# Nanobody design against a Spirochaetota anti-sigma factor antagonist

The target was an anti-sigma factor antagonist from a Spirochaetota bacterium.

Target sequence: MFIETTKLDSILVITPHEDIIRENSEDLERAIFTNINKSTTDVILDCKHVQYINSFSLGTLVKIHQKLEENSRKLHFLNVAPSIKTLFKITRVLDYFSLIDSIDNVKNKK

Starting nanobody, numbered sequentially along the chain: EVQLVESGGGVVQPGGSLRLSCVASRIDVGSTIMAWYRQTPGNQRDWLATIISLSFTFYADSVKGRFTVSRDNAKNTVYLQMNSLRPEDTALYYCRDGGNDYWGQGTLVTVSS

Computed backbone of the complex, before any changes:
Amino acid sequence: MFIETTKLDSILVITPHEDIIRENSEDLERAIFTNINKSTTDVILDCKHVQYINSFSLGTLVKIHQKLEENSRKLHFLNVAPSIKTLFKITRVLDYFSLIDSIDNVKNKK
Amino acid sequence: EVQLVESGGGVVQPGGSLRLSCVASRIDVGSTIMAWYRQTPGNQRDWLATIISLSFTFYADSVKGRFTVSRDNAKNTVYLQMNSLRPEDTALYYCRDGGNDYWGQGTLVTVSS
């Protein structure tokens, strides 16, 4: 899985370049946790190239969210496609996930 | 075609317990999103509990602490353990494959003194 990484002060932006499926979900998890440092407070998963997340990978995303929360960090989803928003809603995980419209939503007061 | 078959419903006294089963075919319950709903006549189906991959579980406030969703991947079965049952838990209970939007036909639970 090709994953682009950008660091903006305390924000880590992770941009996967393909759909999130069972086969690559561990690669995504590893990319996130390998790039976190002591100053990282927020992780943004930029979904601009993601059209599909399979049902198995949803569990991996919840795992990532919980691991971040255990260390006082937040996971945010940016550029989420309508079909993925529908998946989050019907599974009731939408209440756990932070969906944002721009990085500025995180840069402004937390 | 996906089939979901609920069972384990019946008549039970208030404070009692029941375990519902949902046996699936042509899907892997361990790799998809499985949920329980219930419905009373004239009302919408109410979401109760969800189990997703890696065994994460989520509950509606009305059943949290009383109901437990689980699965047995070897039997391709999802369970709903219902404890401390109340008359308002009387309903038709459905399991749902939320990943593919398939529903079972339901199993009736009656909580009655």

All structures and binding effects described here were computed, and none was measured.

Step 1. Serine in place of Gly98, in the nanobody's CDR3, came out level with the starting sequence in the prediction. Glycine had only grazed the target's Ile90, and serine did the same. A small polar side chain probably had little to offer this hydrophobic neighbour, and the substitution was not kept.

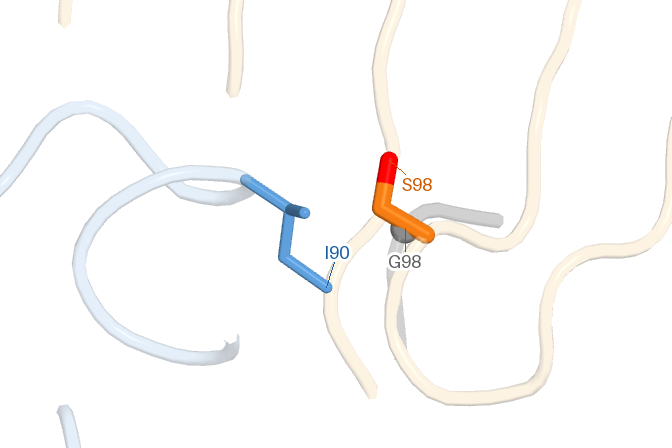
Serine in place of Gly98 near the target's Ile90, with the old side chain in gray, the new one in orange and target residues in blue. Dashes in these pictures mark polar contacts in a single prediction; the text counts only contacts that most of the models share.

Step 2. With serine in place of Ile33 in CDR1 and tyrosine in place of Arg96 in CDR3, the design came out far behind in the prediction. Ile33 had rested against the target's Ser55, Leu58 and Thr91, while Arg96 had just reached its Ile90. The variant could not be placed reliably on the target. Losing hydrophobic bulk at position 33 was a plausible cause, but the tyrosine could also have been responsible. Both were dropped.

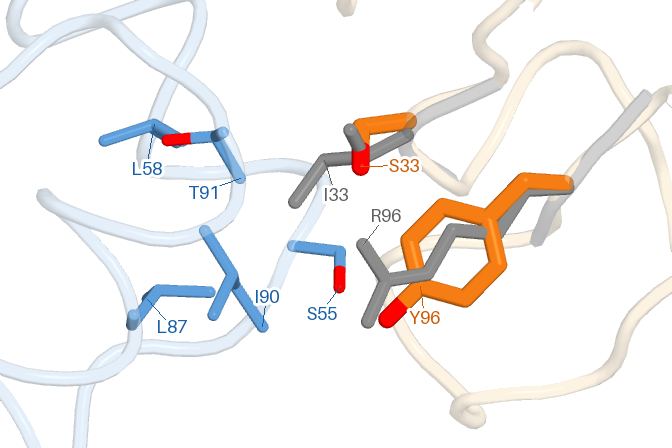
Serine in place of Ile33 and tyrosine in place of Arg96, laid onto the earlier pose beside the target's Ser55, Leu58, Leu87, Ile90 and Thr91.

Step 3. Asparagine in place of Ser53 and leucine in place of Phe58, both in CDR2, came out behind the parent sequence in the prediction. Ser53 had hydrogen-bonded to the backbone of the target's Phe56 and Gly59. The binder's Phe58 had covered a hydrophobic patch formed by the target's Val62, Val93 and Tyr96. Leucine may have covered it less well, or asparagine may have fitted poorly, but no dependable model of the complex emerged to distinguish these explanations. Neither was kept.

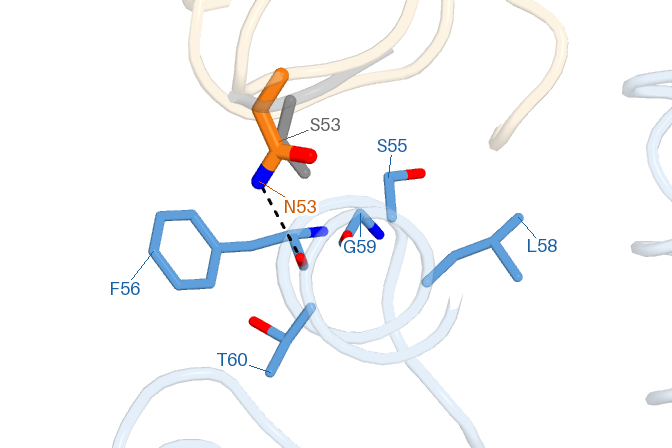
Asparagine in place of Ser53, with the target's Ser55, Phe56, Leu58, Gly59 and Thr60.

Step 4. Threonine in place of the binder's Phe56, in CDR2, left the design far behind in the prediction. The ring had lain along a target helix, against Gly59, Val62, Lys63 and Gln66, and without it the binding arrangement became uncertain. A short, branched side chain presumably could not span that surface, so phenylalanine stayed.

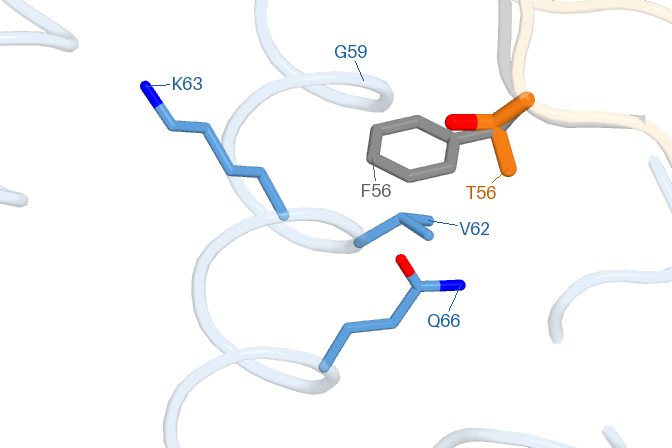
Threonine in place of the binder's Phe56, laid onto the earlier pose beside the target's Gly59, Val62, Lys63 and Gln66.

Step 5. The variant with tyrosine in place of Ser31, in CDR1, and glutamine in place of Ser53 came out behind in the prediction. Ser31 had formed a hydrogen bond with the target's Arg22, and Ser53 had sat close against the target's helical backbone. No trustworthy structure showed where the larger replacements went. Crowding was possible, though neither substitution could be blamed individually, and both were discarded.

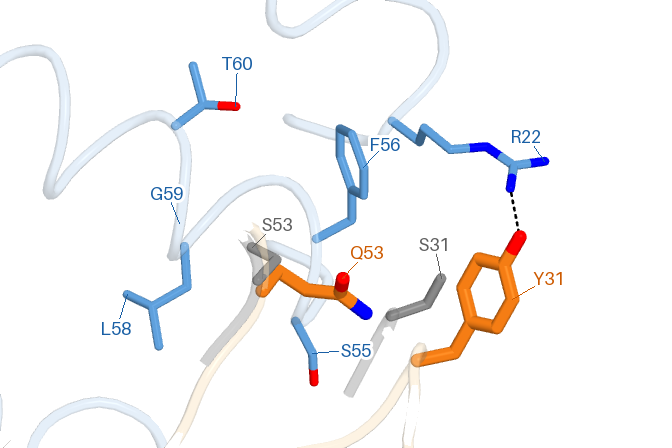
Glutamine in place of Ser53 and tyrosine in place of Ser31, with the target's Arg22, Ser55, Phe56, Leu58, Gly59 and Thr60.

Step 6. Proline in place of Ser53, together with leucine in place of Gly98, came out ahead in the prediction. Proline gave up the serine's hydrogen bonds and nestled against the target's Ser55 and Phe56, while leucine turned a glancing contact into packing against the target's Ile90 and Thr91. The compact proline ring may have steadied CDR2, and leucine supplied hydrophobic surface that neither glycine nor serine could. Their separate contributions were unknown, and both entered the parent sequence.

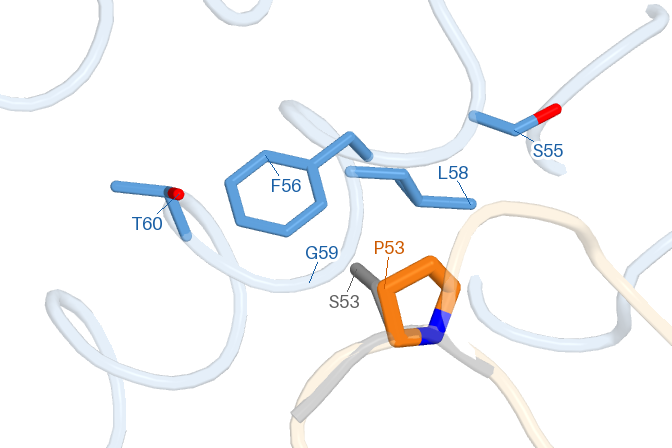
Proline in place of Ser53, with the target's Ser55, Phe56, Leu58, Gly59 and Thr60.

Step 7. Tyrosine in place of the binder's Phe56 came out neither ahead nor behind in the prediction. Both rings lay against the target's Val62, Lys63 and Gln66, and the added hydroxyl made no new contact. Considered alongside the threonine of step 4, this suggested that the broad ring was what mattered. The parent sequence kept phenylalanine.

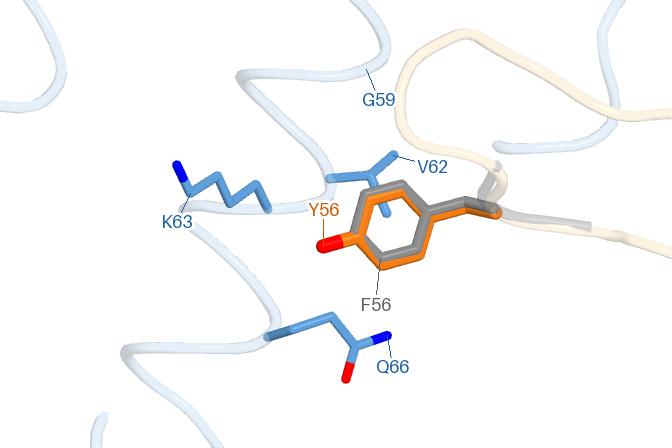
Tyrosine in place of the binder's Phe56, with the target's Gly59, Val62, Lys63 and Gln66.

Step 8. Combining glutamine in place of Leu54, in CDR2, with tyrosine in place of Phe58 put the design far behind in the prediction. Leu54 had leaned on the target's Gly59 and Lys63, and Phe58 on its Val62, Val93 and Tyr96. Each substitution brought a polar group to a position that had made nonpolar contacts, but the model was too uncertain to show how either behaved. The pair was set aside.

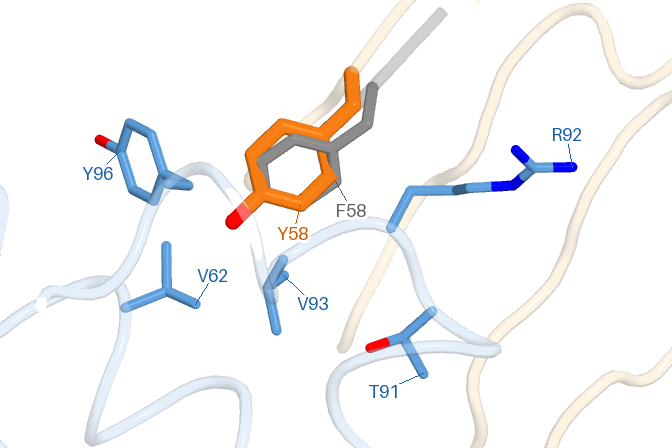
Tyrosine in place of the binder's Phe58, with the target's Val62, Thr91, Arg92, Val93 and Tyr96.

Step 9. Phenylalanine in place of Ile33, paired with tyrosine in place of Phe58, came out far behind in the prediction. In the parent sequence, Ile33 had touched the target's Ser55 and Thr91, and Phe58 had occupied the patch around the target's Val62. The variant yielded no reliable complex and was dropped. Tyrosine at position 58 was common to this step and the previous one, which made it a suspect without isolating its effect.

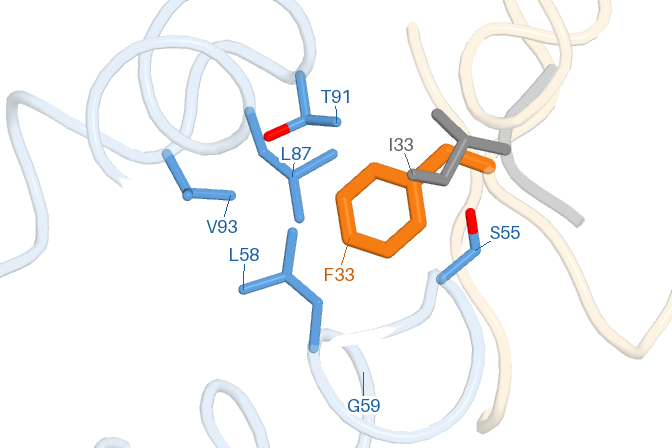
Phenylalanine in place of Ile33, with the target's Ser55, Leu58, Gly59, Leu87, Thr91 and Val93.

Step 10. On its own, phenylalanine in place of Ile33 came out far behind the parent sequence in the prediction. No convincing arrangement replaced the one in which isoleucine had met the target's Ser55 and Thr91. The rigid ring was apparently hard to accommodate with the neighbouring binder residues as they then stood, although no contacts were available to confirm this. Isoleucine was retained.

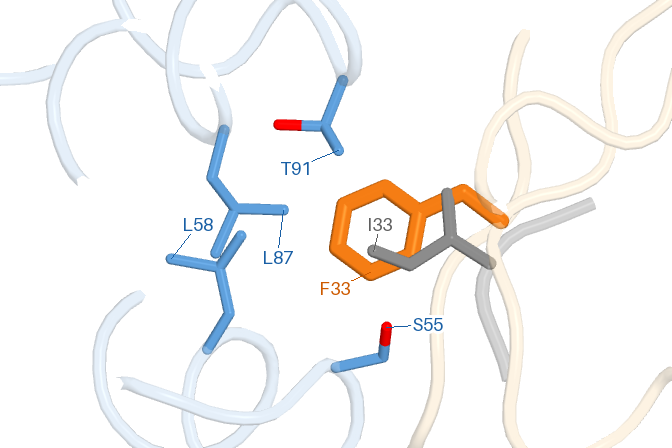
Phenylalanine in place of Ile33, with the target's Ser55, Leu58, Leu87 and Thr91.

Step 11. Phenylalanine in place of Ile33 and glutamine in place of Leu54 together came out far ahead in the prediction. Where isoleucine had met the target's Ser55 and Thr91, the ring reached Leu58, Gly59, Thr91 and Val93. Glutamine kept the leucine's contacts with the target's Gly59 and Lys63, and added hydrogen bonds to the side chain of Thr60 and the backbone of Phe56 and Thr60. Meanwhile, the binder's Ile52 lost contact with the target's Leu58, Pro53 with its Ser55, and the binder's Phe56 with its Val62, suggesting a small shift in seating.

Glutamine was the only difference from step 10, so it was decisive when phenylalanine was present, perhaps by anchoring an arrangement in which the ring fitted. It was never tested alone with Ile33. Both substitutions were carried forward.

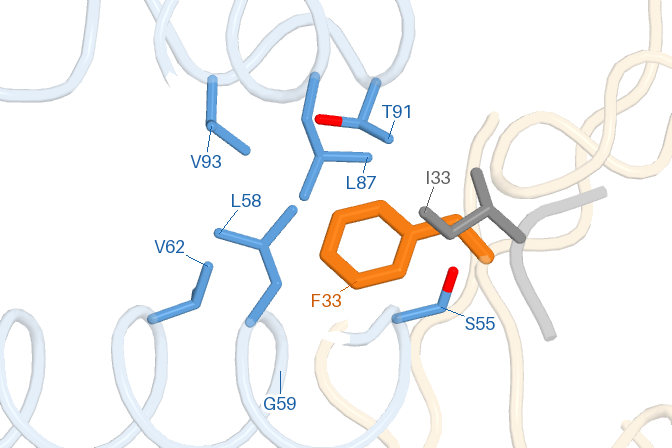
Phenylalanine in place of Ile33, with the target's Ser55, Leu58, Gly59, Val62, Leu87, Thr91 and Val93.

Step 12. With histidine in place of Gln54, the design fell far behind in the prediction. Histidine still hydrogen-bonded to the target's Thr60 and touched Gly59 and Lys63, but the bonds to the target's backbone disappeared. The binder's Pro53 took over contact with the target's Gly59 from Ile52, and the binder's Phe56 regained the target's Val62. Glutamine's flexible amide probably reached backbone groups that neither histidine nor leucine could engage, and it remained in the parent sequence.

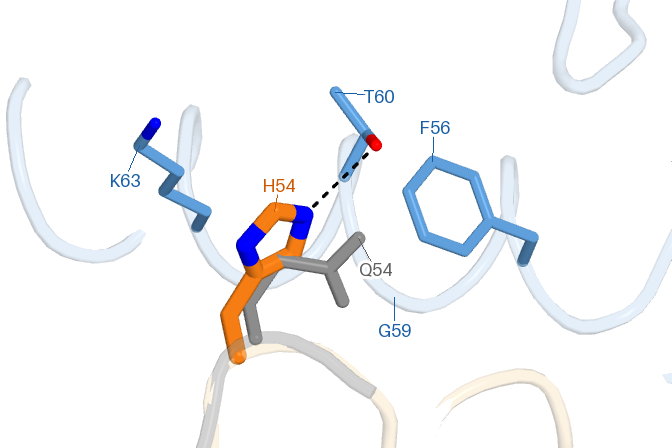
Histidine in place of Gln54, with the target's Phe56, Gly59, Thr60 and Lys63.

Step 13. Serine in place of Thr57, in CDR2, came out far behind in the prediction. Neither residue made a persistent contact with the target, so the contacts did not explain the loss. Threonine, whose branched side chain favors an extended backbone, may have helped to position the binder's flanking Phe56 and Phe58. It was kept.

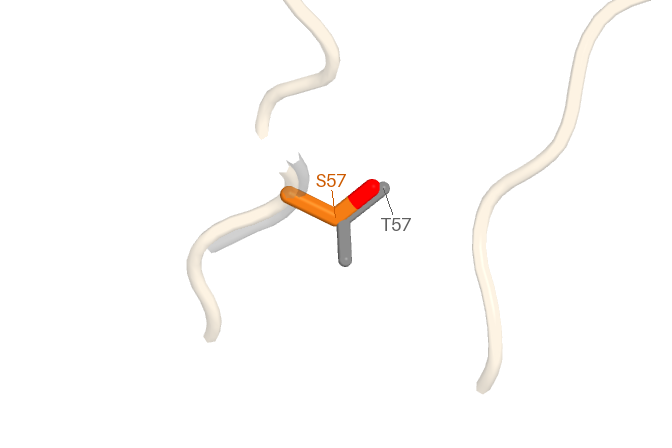
Serine in place of the binder's Thr57, with no target residue near enough to be drawn.

Step 14. The prediction put threonine in place of Ile52, in CDR2, about even with the parent sequence. Isoleucine had packed against the target's Gly59 and Val62, whereas threonine only brushed Val62, and the binder's Gln54 lost its contact with the target's Lys63. The isoleucine's packing therefore seemed dispensable, but the substitution was not adopted at this step.

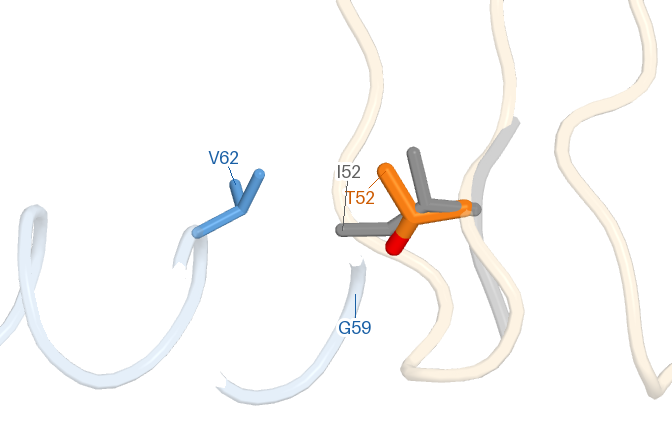
Threonine in place of Ile52, with the target's Gly59 and Val62.

Step 15. Valine in place of Gly99, in CDR3, came out ahead in the prediction. Glycine had scarcely reached the target's Ser55 and Thr91, while valine sat against Ser55 and Leu87. The binder's Ser31 also gained a backbone hydrogen bond to the target's Ser55. A compact hydrophobic side chain probably filled space that glycine had left empty, and valine joined the parent sequence.

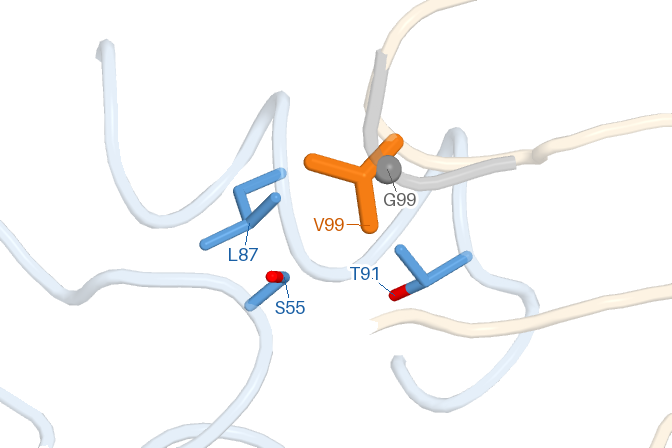
Valine in place of Gly99, with the target's Ser55, Leu87 and Thr91.

Step 16. Tyrosine in place of Phe58, as a single substitution, came out far behind in the prediction. Phenylalanine had packed against the target's Val62 and Tyr96, whereas tyrosine lay against Arg92 and Val93 and hydrogen-bonded to the backbone of Thr91. The binder's Phe33 lost the target's Val93, and Gln54 lost its Lys63. Satisfying the hydroxyl apparently drew the ring off its hydrophobic patch, at a cost the new bond did not repay. This was consistent with steps 8 and 9, and phenylalanine stayed.

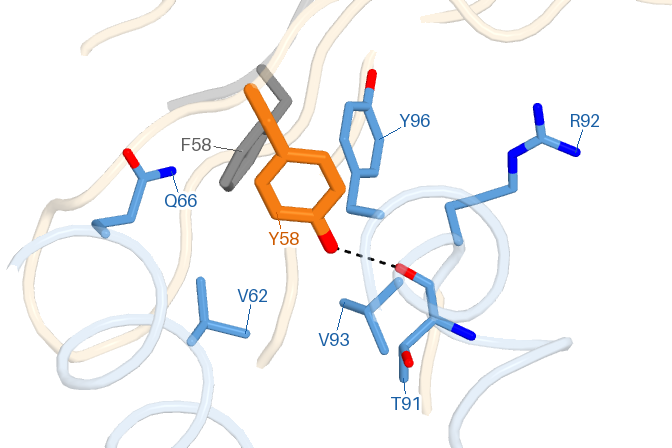
Tyrosine in place of the binder's Phe58, with the target's Val62, Gln66, Thr91, Arg92, Val93 and Tyr96.

Step 17. Leucine in place of Ser31 came out roughly level in the prediction. The hydrogen bond to the target's Arg22 was lost, and packing replaced a backbone hydrogen bond with the target's Phe56, while the backbone bond to its Ser55 survived. The gains and losses may have cancelled, and the parent sequence kept serine.

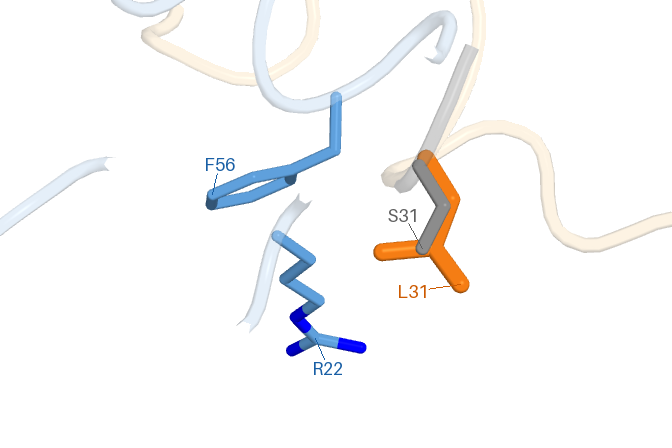
Leucine in place of Ser31, with the target's Arg22 and Phe56.

Step 18. Phenylalanine in place of Ile52 sent the design far behind in the prediction. Isoleucine had fitted against the target's Gly59 and Val62, but the variant found no well-defined position on the target. The binder's Phe33 and Phe56 already lay along that helix, so another ring probably overcrowded it. The substitution was rejected.

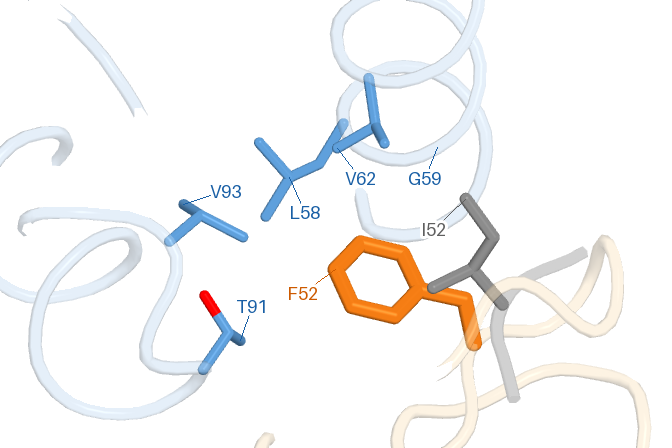
Phenylalanine in place of Ile52, with the target's Leu58, Gly59, Val62, Thr91 and Val93.

Step 19. Threonine in place of Ile52, now in a parent sequence containing Val99, came out ahead in the prediction. As in step 14, packing against the target's Gly59 and Val62 dwindled to a light touch on Val62. This time, however, the binder's Phe33 and Phe56 both gained contact with the target's Val62. The smaller side chain may have let those rings close in, a benefit that apparently depended on Val99. Threonine was kept.

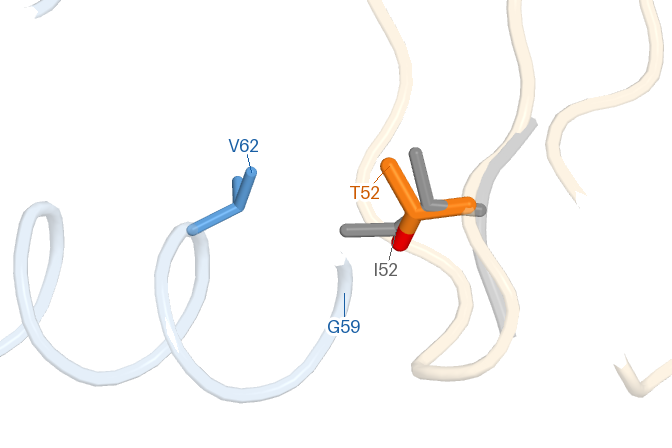
Threonine in place of Ile52, with the target's Gly59 and Val62.

The design from step 19 was the best overall and came out far ahead of the starting nanobody in the prediction, with a confidently modelled interface. Its substitutions were Phe33, Thr52, Pro53, Gln54, Leu98 and Val99.

Final sequence: EVQLVESGGGVVQPGGSLRLSCVASRIDVGSTFMAWYRQTPGNQRDWLATITPQSFTFYADSVKGRFTVSRDNAKNTVYLQMNSLRPEDTALYYCRDLVNDYWGQGTLVTVSS

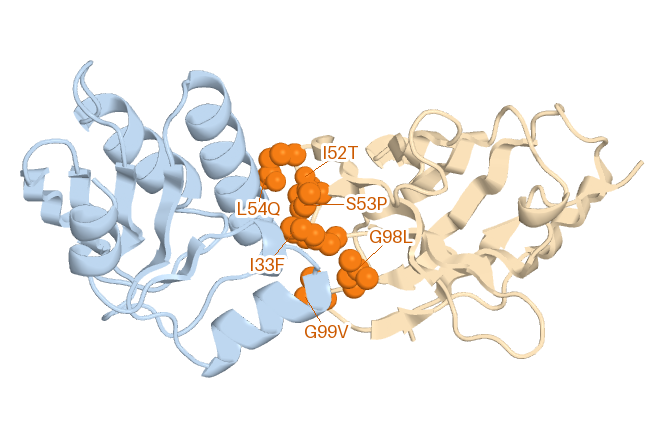
The final complex, with the target in pale blue, the binder in pale orange and the side chains that differ from the start as orange spheres.

The predictions favored a binder that covered the target's hydrophobic helical surface with aromatic rings. That meant phenylalanine at binder position 33 against Leu58, Gly59, Val62, Thr91 and Val93; phenylalanine or tyrosine at 56 against Val62, Lys63 and Gln66; and phenylalanine at 58 against Val62 and Tyr96. The ring at 33 was favored only alongside glutamine at 54, which bonded to the target's Thr60 and nearby backbone.

Around that core, the predictions favored threonine at binder position 52, valine at 99 against the target's Ser55 and Leu87, and, as a pair, proline at 53 and leucine at 98. Position 31 contributed backbone hydrogen bonding and accepted serine or leucine. The framework's Trp47 rested on the target's Arg92 but was never varied. The choices to avoid, on these predictions, were a bulky ring at binder position 52, histidine at 54, a short side chain such as threonine at 56, tyrosine at 58, and serine at 57, even though that position made no lasting contact with the target.